Designing a nanobody against a Mycobacteroides single-stranded DNA-binding protein

The target is the single-stranded DNA-binding protein of Mycobacteroides, which coats exposed DNA during replication and repair. The site is a set of beta strands and neighboring loops, mixing charged and hydrophobic side chains.

Target sequence: MPTTLTFIGNLAADPDLRFTPNGTAVAHFTLIDTPRKFDKQTNEFKDGEPIRQRVVVWGDQAENIAETATKGMRLWAIGHLEQRPEFEKDGEKIRPAVELNAEEVGPSLKWATATVTKATRKKAQG

Starting nanobody: QVQLVESGGGPVEAGGSLRLSCAASGRVSGYYDMAWFRQAPGKEREFLSVLDLEYGFTSIADSVKGRFTMSRDPAKITVYLQMNGLKPEDTAVYYCAARPKDGDSSFRSPSSYDDWGQGTQVTVSS

Backbone model:
Amino acid sequence: MPTTLTFIGNLAADPDLRFTPNGTAVAHFTLIDTPRKFDKQTNEFKDGEPIRQRVVVWGDQAENIAETATKGMRLWAIGHLEQRPEFEKDGEKIRPAVELNAEEVGPSLKWATATVTKATRKKAQG
Amino acid sequence: QVQLVESGGGPVEAGGSLRLSCAASGRVSGYYDMAWFRQAPGKEREFLSVLDLEYGFTSIADSVKGRFTMSRDPAKITVYLQMNGLKPEDTAVYYCAARPKDGDSSFRSPSSYDDWGQGTQVTVSS
């Protein structure tokens, strides 16, 4: 049974949009959630350790999020966690971070507004 | 540490083709991106293309889309840049670069790449 996750955070860098040899779009990006923690010594809230989640998006949605989102934008992603296989790097075994394979992504409207445009240019309108 | 060696540059007539190669050695694996950049005299380094070594997913800069193609040799850690329809404005030093895929920075930014080749000169005459 796949592990589902909803992750909301700020985009660490512009989405990494690429294409498979067959032309299918894929986007990778990282969302960052930085919790606020009360510091008893200063009697103030400060940033806690950031929580980083790598996300993968496929197909038309990959192109759409890459066109929509830029570094720092607050996004949400809903999908399933996937552990990529262990591999060797310089004779050492490396376990990659889990990825959130997103079923859907979108901008967060908690602190922002958005104008939505129907995707037409690369969706074969005709 | 990754060592990168470009080859295949040289003079070519306008309209001609060249195929650049970049062989990687050292601590490089499928966990890396390899990219091509170029720098014309008096200009900043320009992103051309990126390929991930694990799956071969690519992105090509709009300025050369349709003329340049990036590929890899699956048996070696070698990537190629096939350049067709060359124009005098393609005259530049062409650089191969490599980075780990787990970074959050844009693959278009030269600063996101840890390792660079020495470059190979491409000169397109009219």

Numbering runs sequentially along each chain, without an antibody scheme. All structures and outcomes here are computed from modelled interfaces, not measured.

The starting nanobody surrounds target R18: binder D33 forms a salt bridge with it, while binder V50, F57 and F107 lie against it. Each round mutates the reference, meaning the best nanobody so far, and is compared with it.

What happens when V28Y, S59V and F107E change one residue in each CDR? Computed binding goes down sharply, and the model cannot place the variant reliably. Binder V28 has no lasting contact and S59 only grazes the target, but F107 rests against target D16 and R18. Glutamate would remove that aromatic surface and bring negative charge near target D16, a plausible cause that this round cannot isolate.

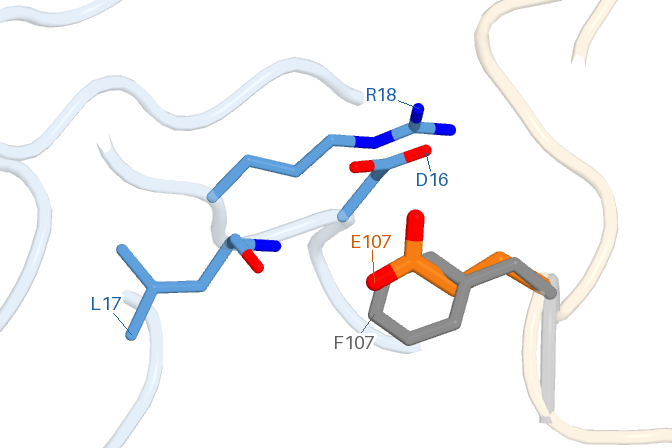
F107E is overlaid on the earlier pose near target D16, L17 and R18, with the old side chain gray, the new orange and the target blue. These views use one predicted model apiece and draw its polar contacts as dashes; the text follows the consensus of the predictions, so the two can differ.

How does the nanobody fare with S29R in CDR1 plus G56V and S59F in CDR2? It comes out far behind in the prediction, without a dependable pose. In the reference, binder S29 has no regular partner, G56 brushes target P21, and S59 brushes target L17 and R18. These small CDR2 residues may occupy places with little room for bulk.

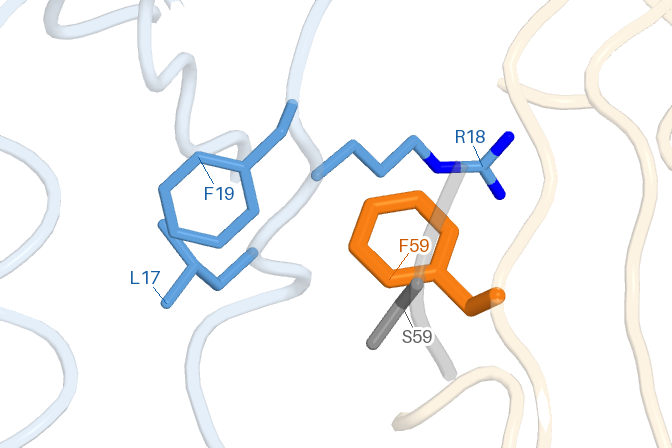
Binder S59F is shown beside target L17, R18 and F19.

What follows from Y31V, V50Q and Y55W? The variant is much less likely to bind, by the model, and its placement is uncertain. Binder Y31 leans on target F87 and V50 on target R18, while Y55 has no consistent contact. Losing the ring at 31 or making 50 polar could disrupt packing, though the tryptophan may also contribute.

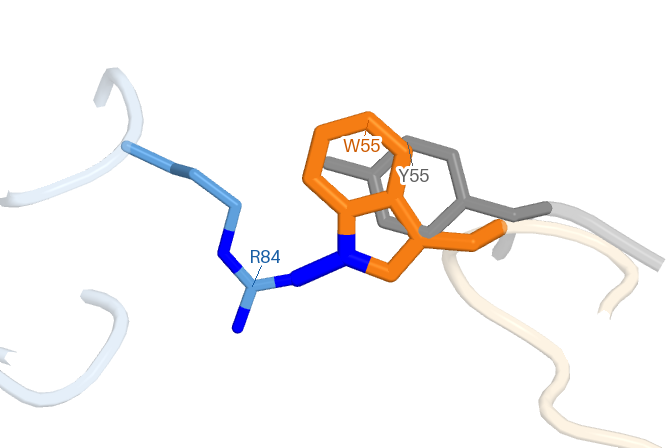
Binder Y55W appears with target R84.

What do the CDR2 mutations E54S, F57I and T58Y do? They are predicted to weaken binding. Binder 54 stays unengaged, and isoleucine 57 trades contact with target W58 for target F19. Tyrosine 58 also meets F19 and keeps the hydrogen bond between their backbones. Even with a new contact from binder R27 to target G91, the gains apparently fail to compensate, perhaps for the lost ring at 57.

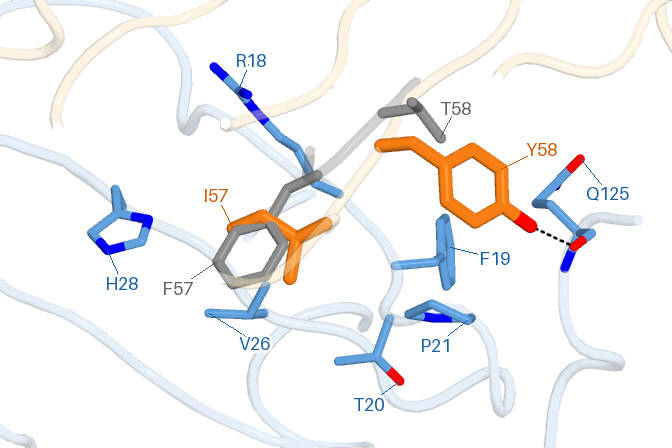
F57I and T58Y are shown among target R18, F19, T20 and V26.

How do D33E, V50Y and T58I compare with the reference? They are predicted to impair binding severely, leaving no convincing pose. Glutamate 33 keeps the charge that pairs with target R18 but reaches farther, and tyrosine 50 adds bulk beside the same arginine. Crowding is a reasonable guess, although isoleucine 58 might also disturb the backbone pairing with target F19.

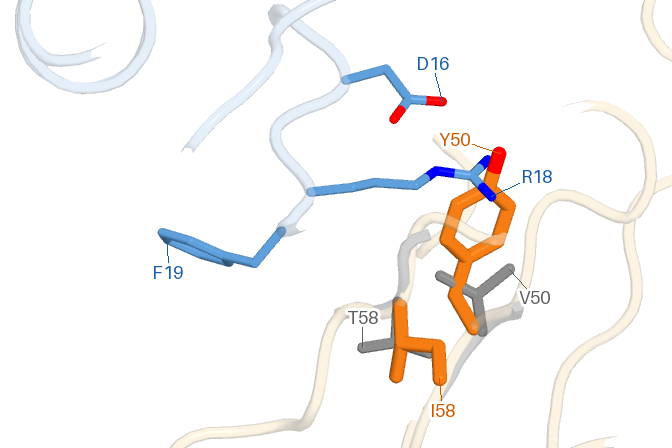
T58I and V50Y are superimposed on the earlier pose near target D16, R18 and F19.

What is the effect of Y31F, Y32K and Y55N? Computed binding falls steeply, and no reliable arrangement emerges. Of these binder tyrosines, only Y31 has a steady partner, target F87, and phenylalanine preserves its ring. The contacts do not explain this result.

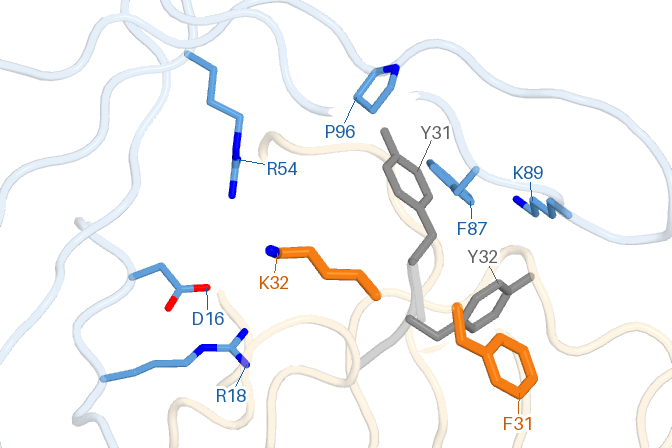
Y31F and Y32K are laid onto the earlier pose, with target R18, R54, F87 and K89.

What does G103W alone do in CDR3? It is predicted to strengthen binding, and the variant becomes the reference. Glycine scarcely reaches target R54, whereas tryptophan spreads across target D16, H28, F29 and R54. Its broad indole ring suits the flat faces of histidine and arginine, and probably covers surface that glycine leaves open.

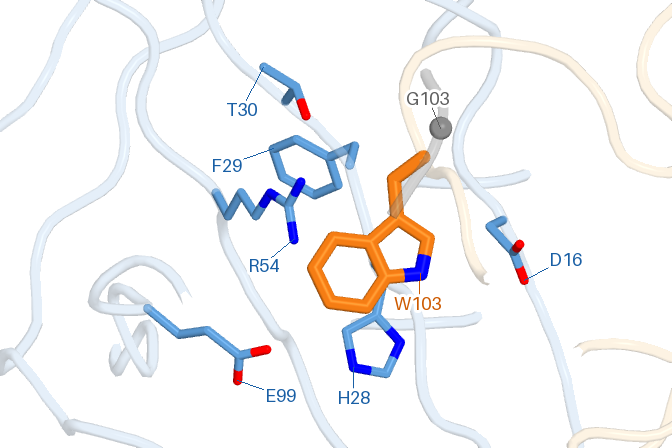
G103W is shown near target D16, H28, F29 and R54, with the old binder laid onto the new pose.

Where do L51F, D52N and Y55K in CDR2 leave the design? It lands far behind in the prediction, with no trustworthy placement. Binder L51 and D52 sit at the fringe of target R18, and Y55 now hydrogen bonds to target R84. Removing an acid and adding a lysine near two arginines may create repulsion.

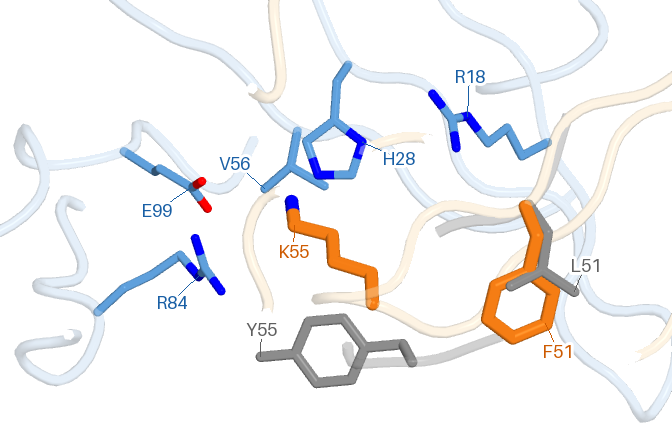
Y55K and L51F are overlaid on the earlier pose near target R18, H28 and R84.

What comes of combining F57L, P100E and S105L? Computed binding goes up, so all three are carried forward. Glutamate 100 forms a salt bridge with target K89, where proline has no steady contact. Leucine 57 keeps target R18, T20 and V26 but gives up W58, and leucine 105 loses a faint touch on target A13.

Elsewhere, binder D33 escapes a like-charge approach to target D16, while binder W103 loses target F29 and binder D104 loses its bridge to target R52. The new charge pair may drive the gain, but it is not tested alone.

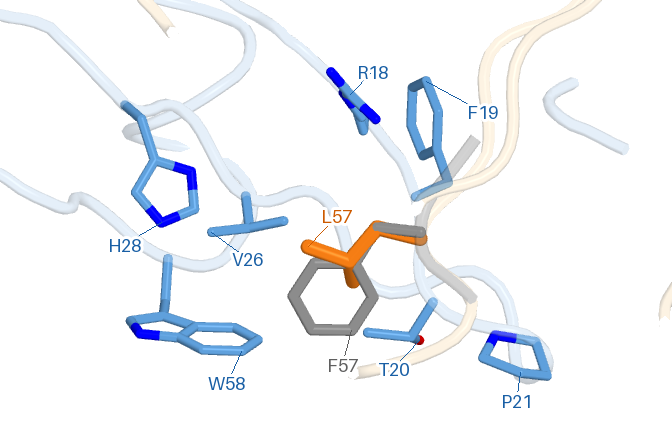
Binder F57L is shown with target R18, T20, V26 and W58.

How does the new reference respond to D52M, T58E and W103Y? By the model, it becomes far less likely to bind and lacks a credible pose. Tyrosine offers less surface than tryptophan to target D16, R18, H28 and R54. An acid also disappears near target R18 and another appears beside target F19, so the cause is unresolved.

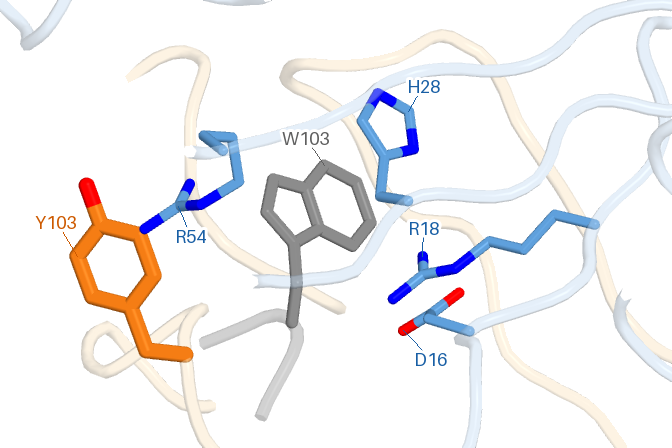
W103Y is placed on the earlier pose among target D16, R18, H28 and R54.

What about Y31M by itself in CDR1? Computed binding is essentially unchanged, and the reference keeps tyrosine. Methionine rests against target F87 just as tyrosine does, suggesting that this contact needs neither a ring nor a hydroxyl.

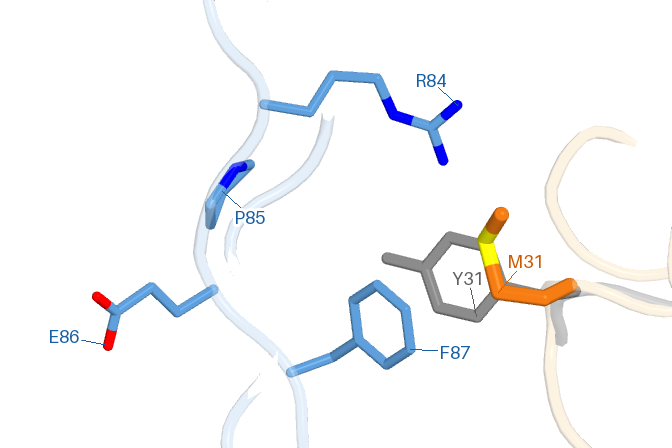
Binder Y31M appears beside target R84, P85, E86 and F87.

What results from R27Y, D33A and D52R? They are predicted to weaken binding greatly, and the pose becomes uncertain. Two salt bridges are removed, from binder R27 to target D90 and from binder D33 to target R18. Arginine 52 also puts positive charge near target R18, probably making its surroundings repulsive.

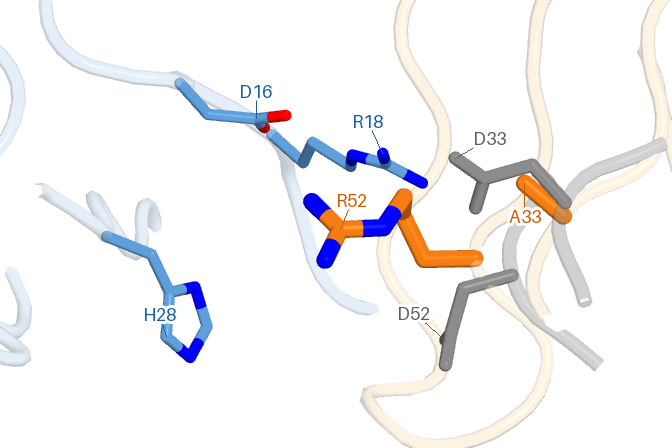
D52R and D33A are superimposed on the earlier pose beside target D16, R18 and H28.

How do the aromatic mutations Y31W, R99W and W103Y fare? The variant comes out behind in the prediction. Tryptophan 31 reaches target R84 and P96 as well as F87, and replacing binder R99 removes a like charge near target R18. Binder D104 also gains target A12 and R52. However, tyrosine 103 trades target R18 for F29, and binder F107 loses R18 too. Covering that arginine may matter more than these additions.

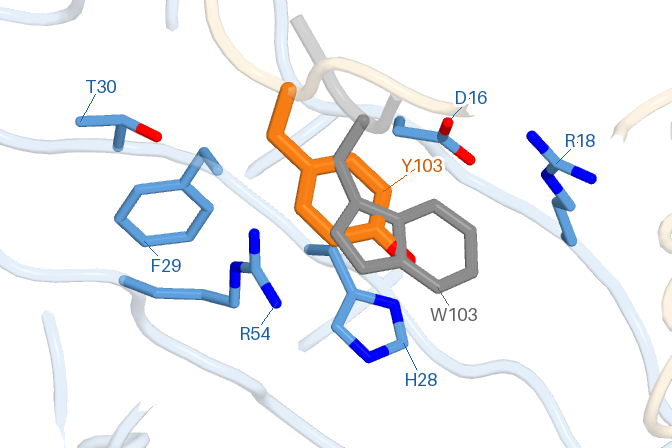
Binder W103Y is shown with target D16, R18, H28, F29 and R54.

What do L51W, D104M and F107Y bring? Computed binding drops a long way. Position 51 still only grazes target R18, while tyrosine 107 keeps its packing and adds a hydrogen bond to the backbone of target L17. Methionine 104 lies against target A12 and T30 but loses aspartate's hydrogen bond to T30. That polar loss is the likeliest suspect among the three.

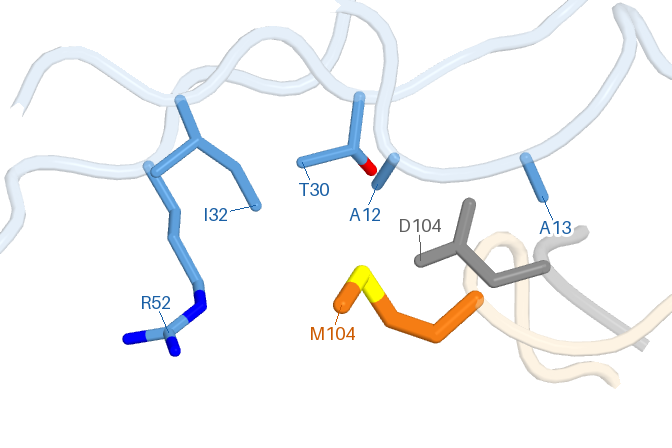
Binder D104M is drawn near target A12, T30 and R52.

What happens with T58S in CDR2 plus K101T and S112N in CDR3? Together they are predicted to improve binding, and they join the reference. Serine 58 preserves the backbone bond to target F19, and position 112 remains unengaged. Lysine 101 sits near the like charge of target R84, whereas threonine merely brushes target R18. Relieving that repulsion may explain the gain, despite a lost salt bridge from binder E54 to target R84.

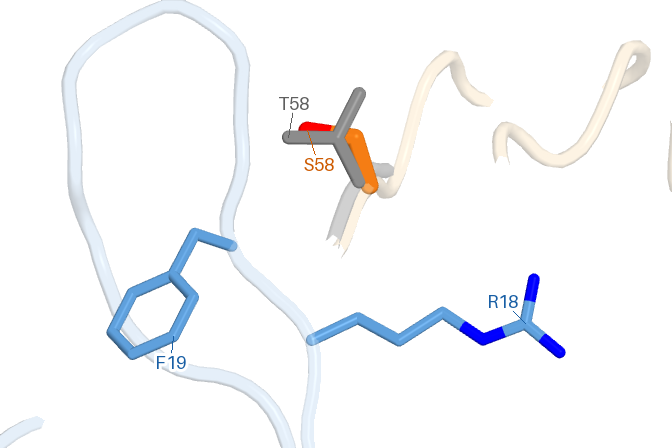
Binder T58S appears alongside target R18 and F19.

What does the single mutation D104S do? It makes the nanobody much less likely to bind, by the model. In this reference, binder D104 hydrogen bonds to target T30 and again bridges to target R52. Serine, shorter and uncharged, only skims target A12, A13 and T30. Binder W103 also exchanges target R18 for E99, and binder Y31 gains target P96. The carboxylate seems both to grip the target and to position CDR3.

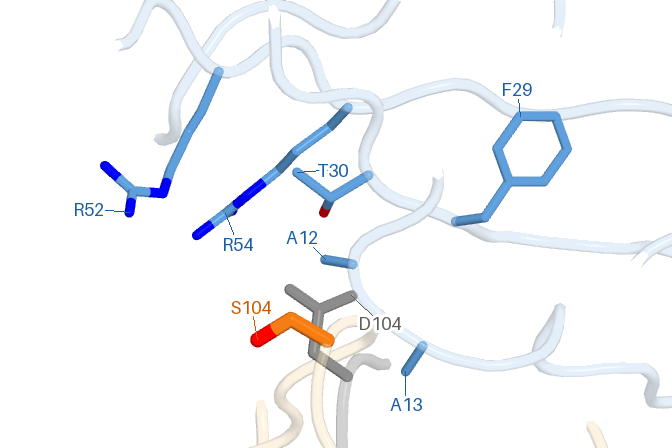
Binder D104S is shown among target A12, A13, T30 and R52.

What if L57F, S58T and W103G restore three starting residues? Computed binding goes down. Phenylalanine 57 regains target W58 and threonine 58 keeps the backbone bond, but glycine 103 retains only glancing contacts with target D14, D16 and R54. Given the earlier result for G103W alone, losing the indole is the most plausible cause.

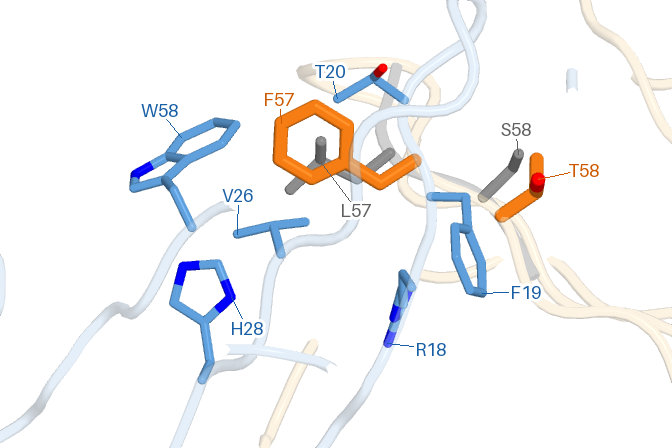
L57F and S58T are shown with target R18, F19, V26 and W58.

How does the design do with Y31G, Y55D and D104A? It falls behind in the prediction. Glycine 31 loses light contacts, aspartate 55 loses tyrosine's hydrogen bond and packing with target R84, and alanine 104 cannot bond to target T30 or R52. Binder E100 also parts from target K89, and binder W103 from target R18. These losses fit the decline, but do not explain why it is milder than with D104S alone.

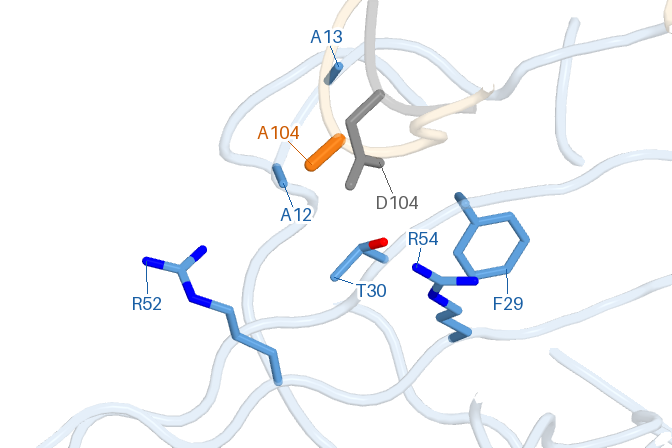
Binder D104A is drawn beside target A13, T30 and R52.

The best design overall carries F57L, T58S, P100E, K101T, G103W, S105L and S112N. It comes out far ahead of the start in the prediction, with a confidently modelled interface.

Final nanobody: QVQLVESGGGPVEAGGSLRLSCAASGRVSGYYDMAWFRQAPGKEREFLSVLDLEYGLSSIADSVKGRFTMSRDPAKITVYLQMNGLKPEDTAVYYCAARETDWDLSFRSPSNYDDWGQGTQVTVSS

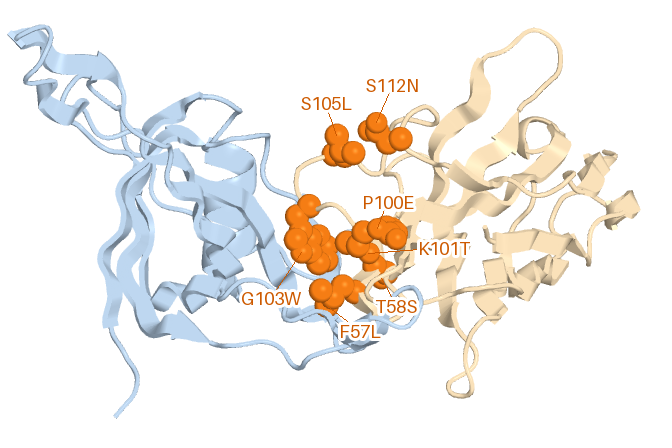
The final complex shows the target in pale blue, the binder in pale orange and side chains that differ from the start as orange spheres.

The predictions favor a binder that encloses target R18, with an aspartate at binder 33 and packing from binder V50, L57, W103 and F107. The clearest evidence, from single mutations, supports a broad tryptophan at 103 and an aspartate at 104 facing target T30 and R52.

Around this core, they favor serine or threonine at binder 58 for backbone pairing with target F19, tyrosine at 55 against target R84, an acid at 100 for target K89, and a neutral residue at 101, though these preferences come from combined mutations. Binder 31 accepts methionine as readily as tyrosine. The predictions disfavor removing the acid at 104, along with combinations that shrink 103, crowd target R18, add positive charge near the target's arginines, or put an acid at 107 beside target D16.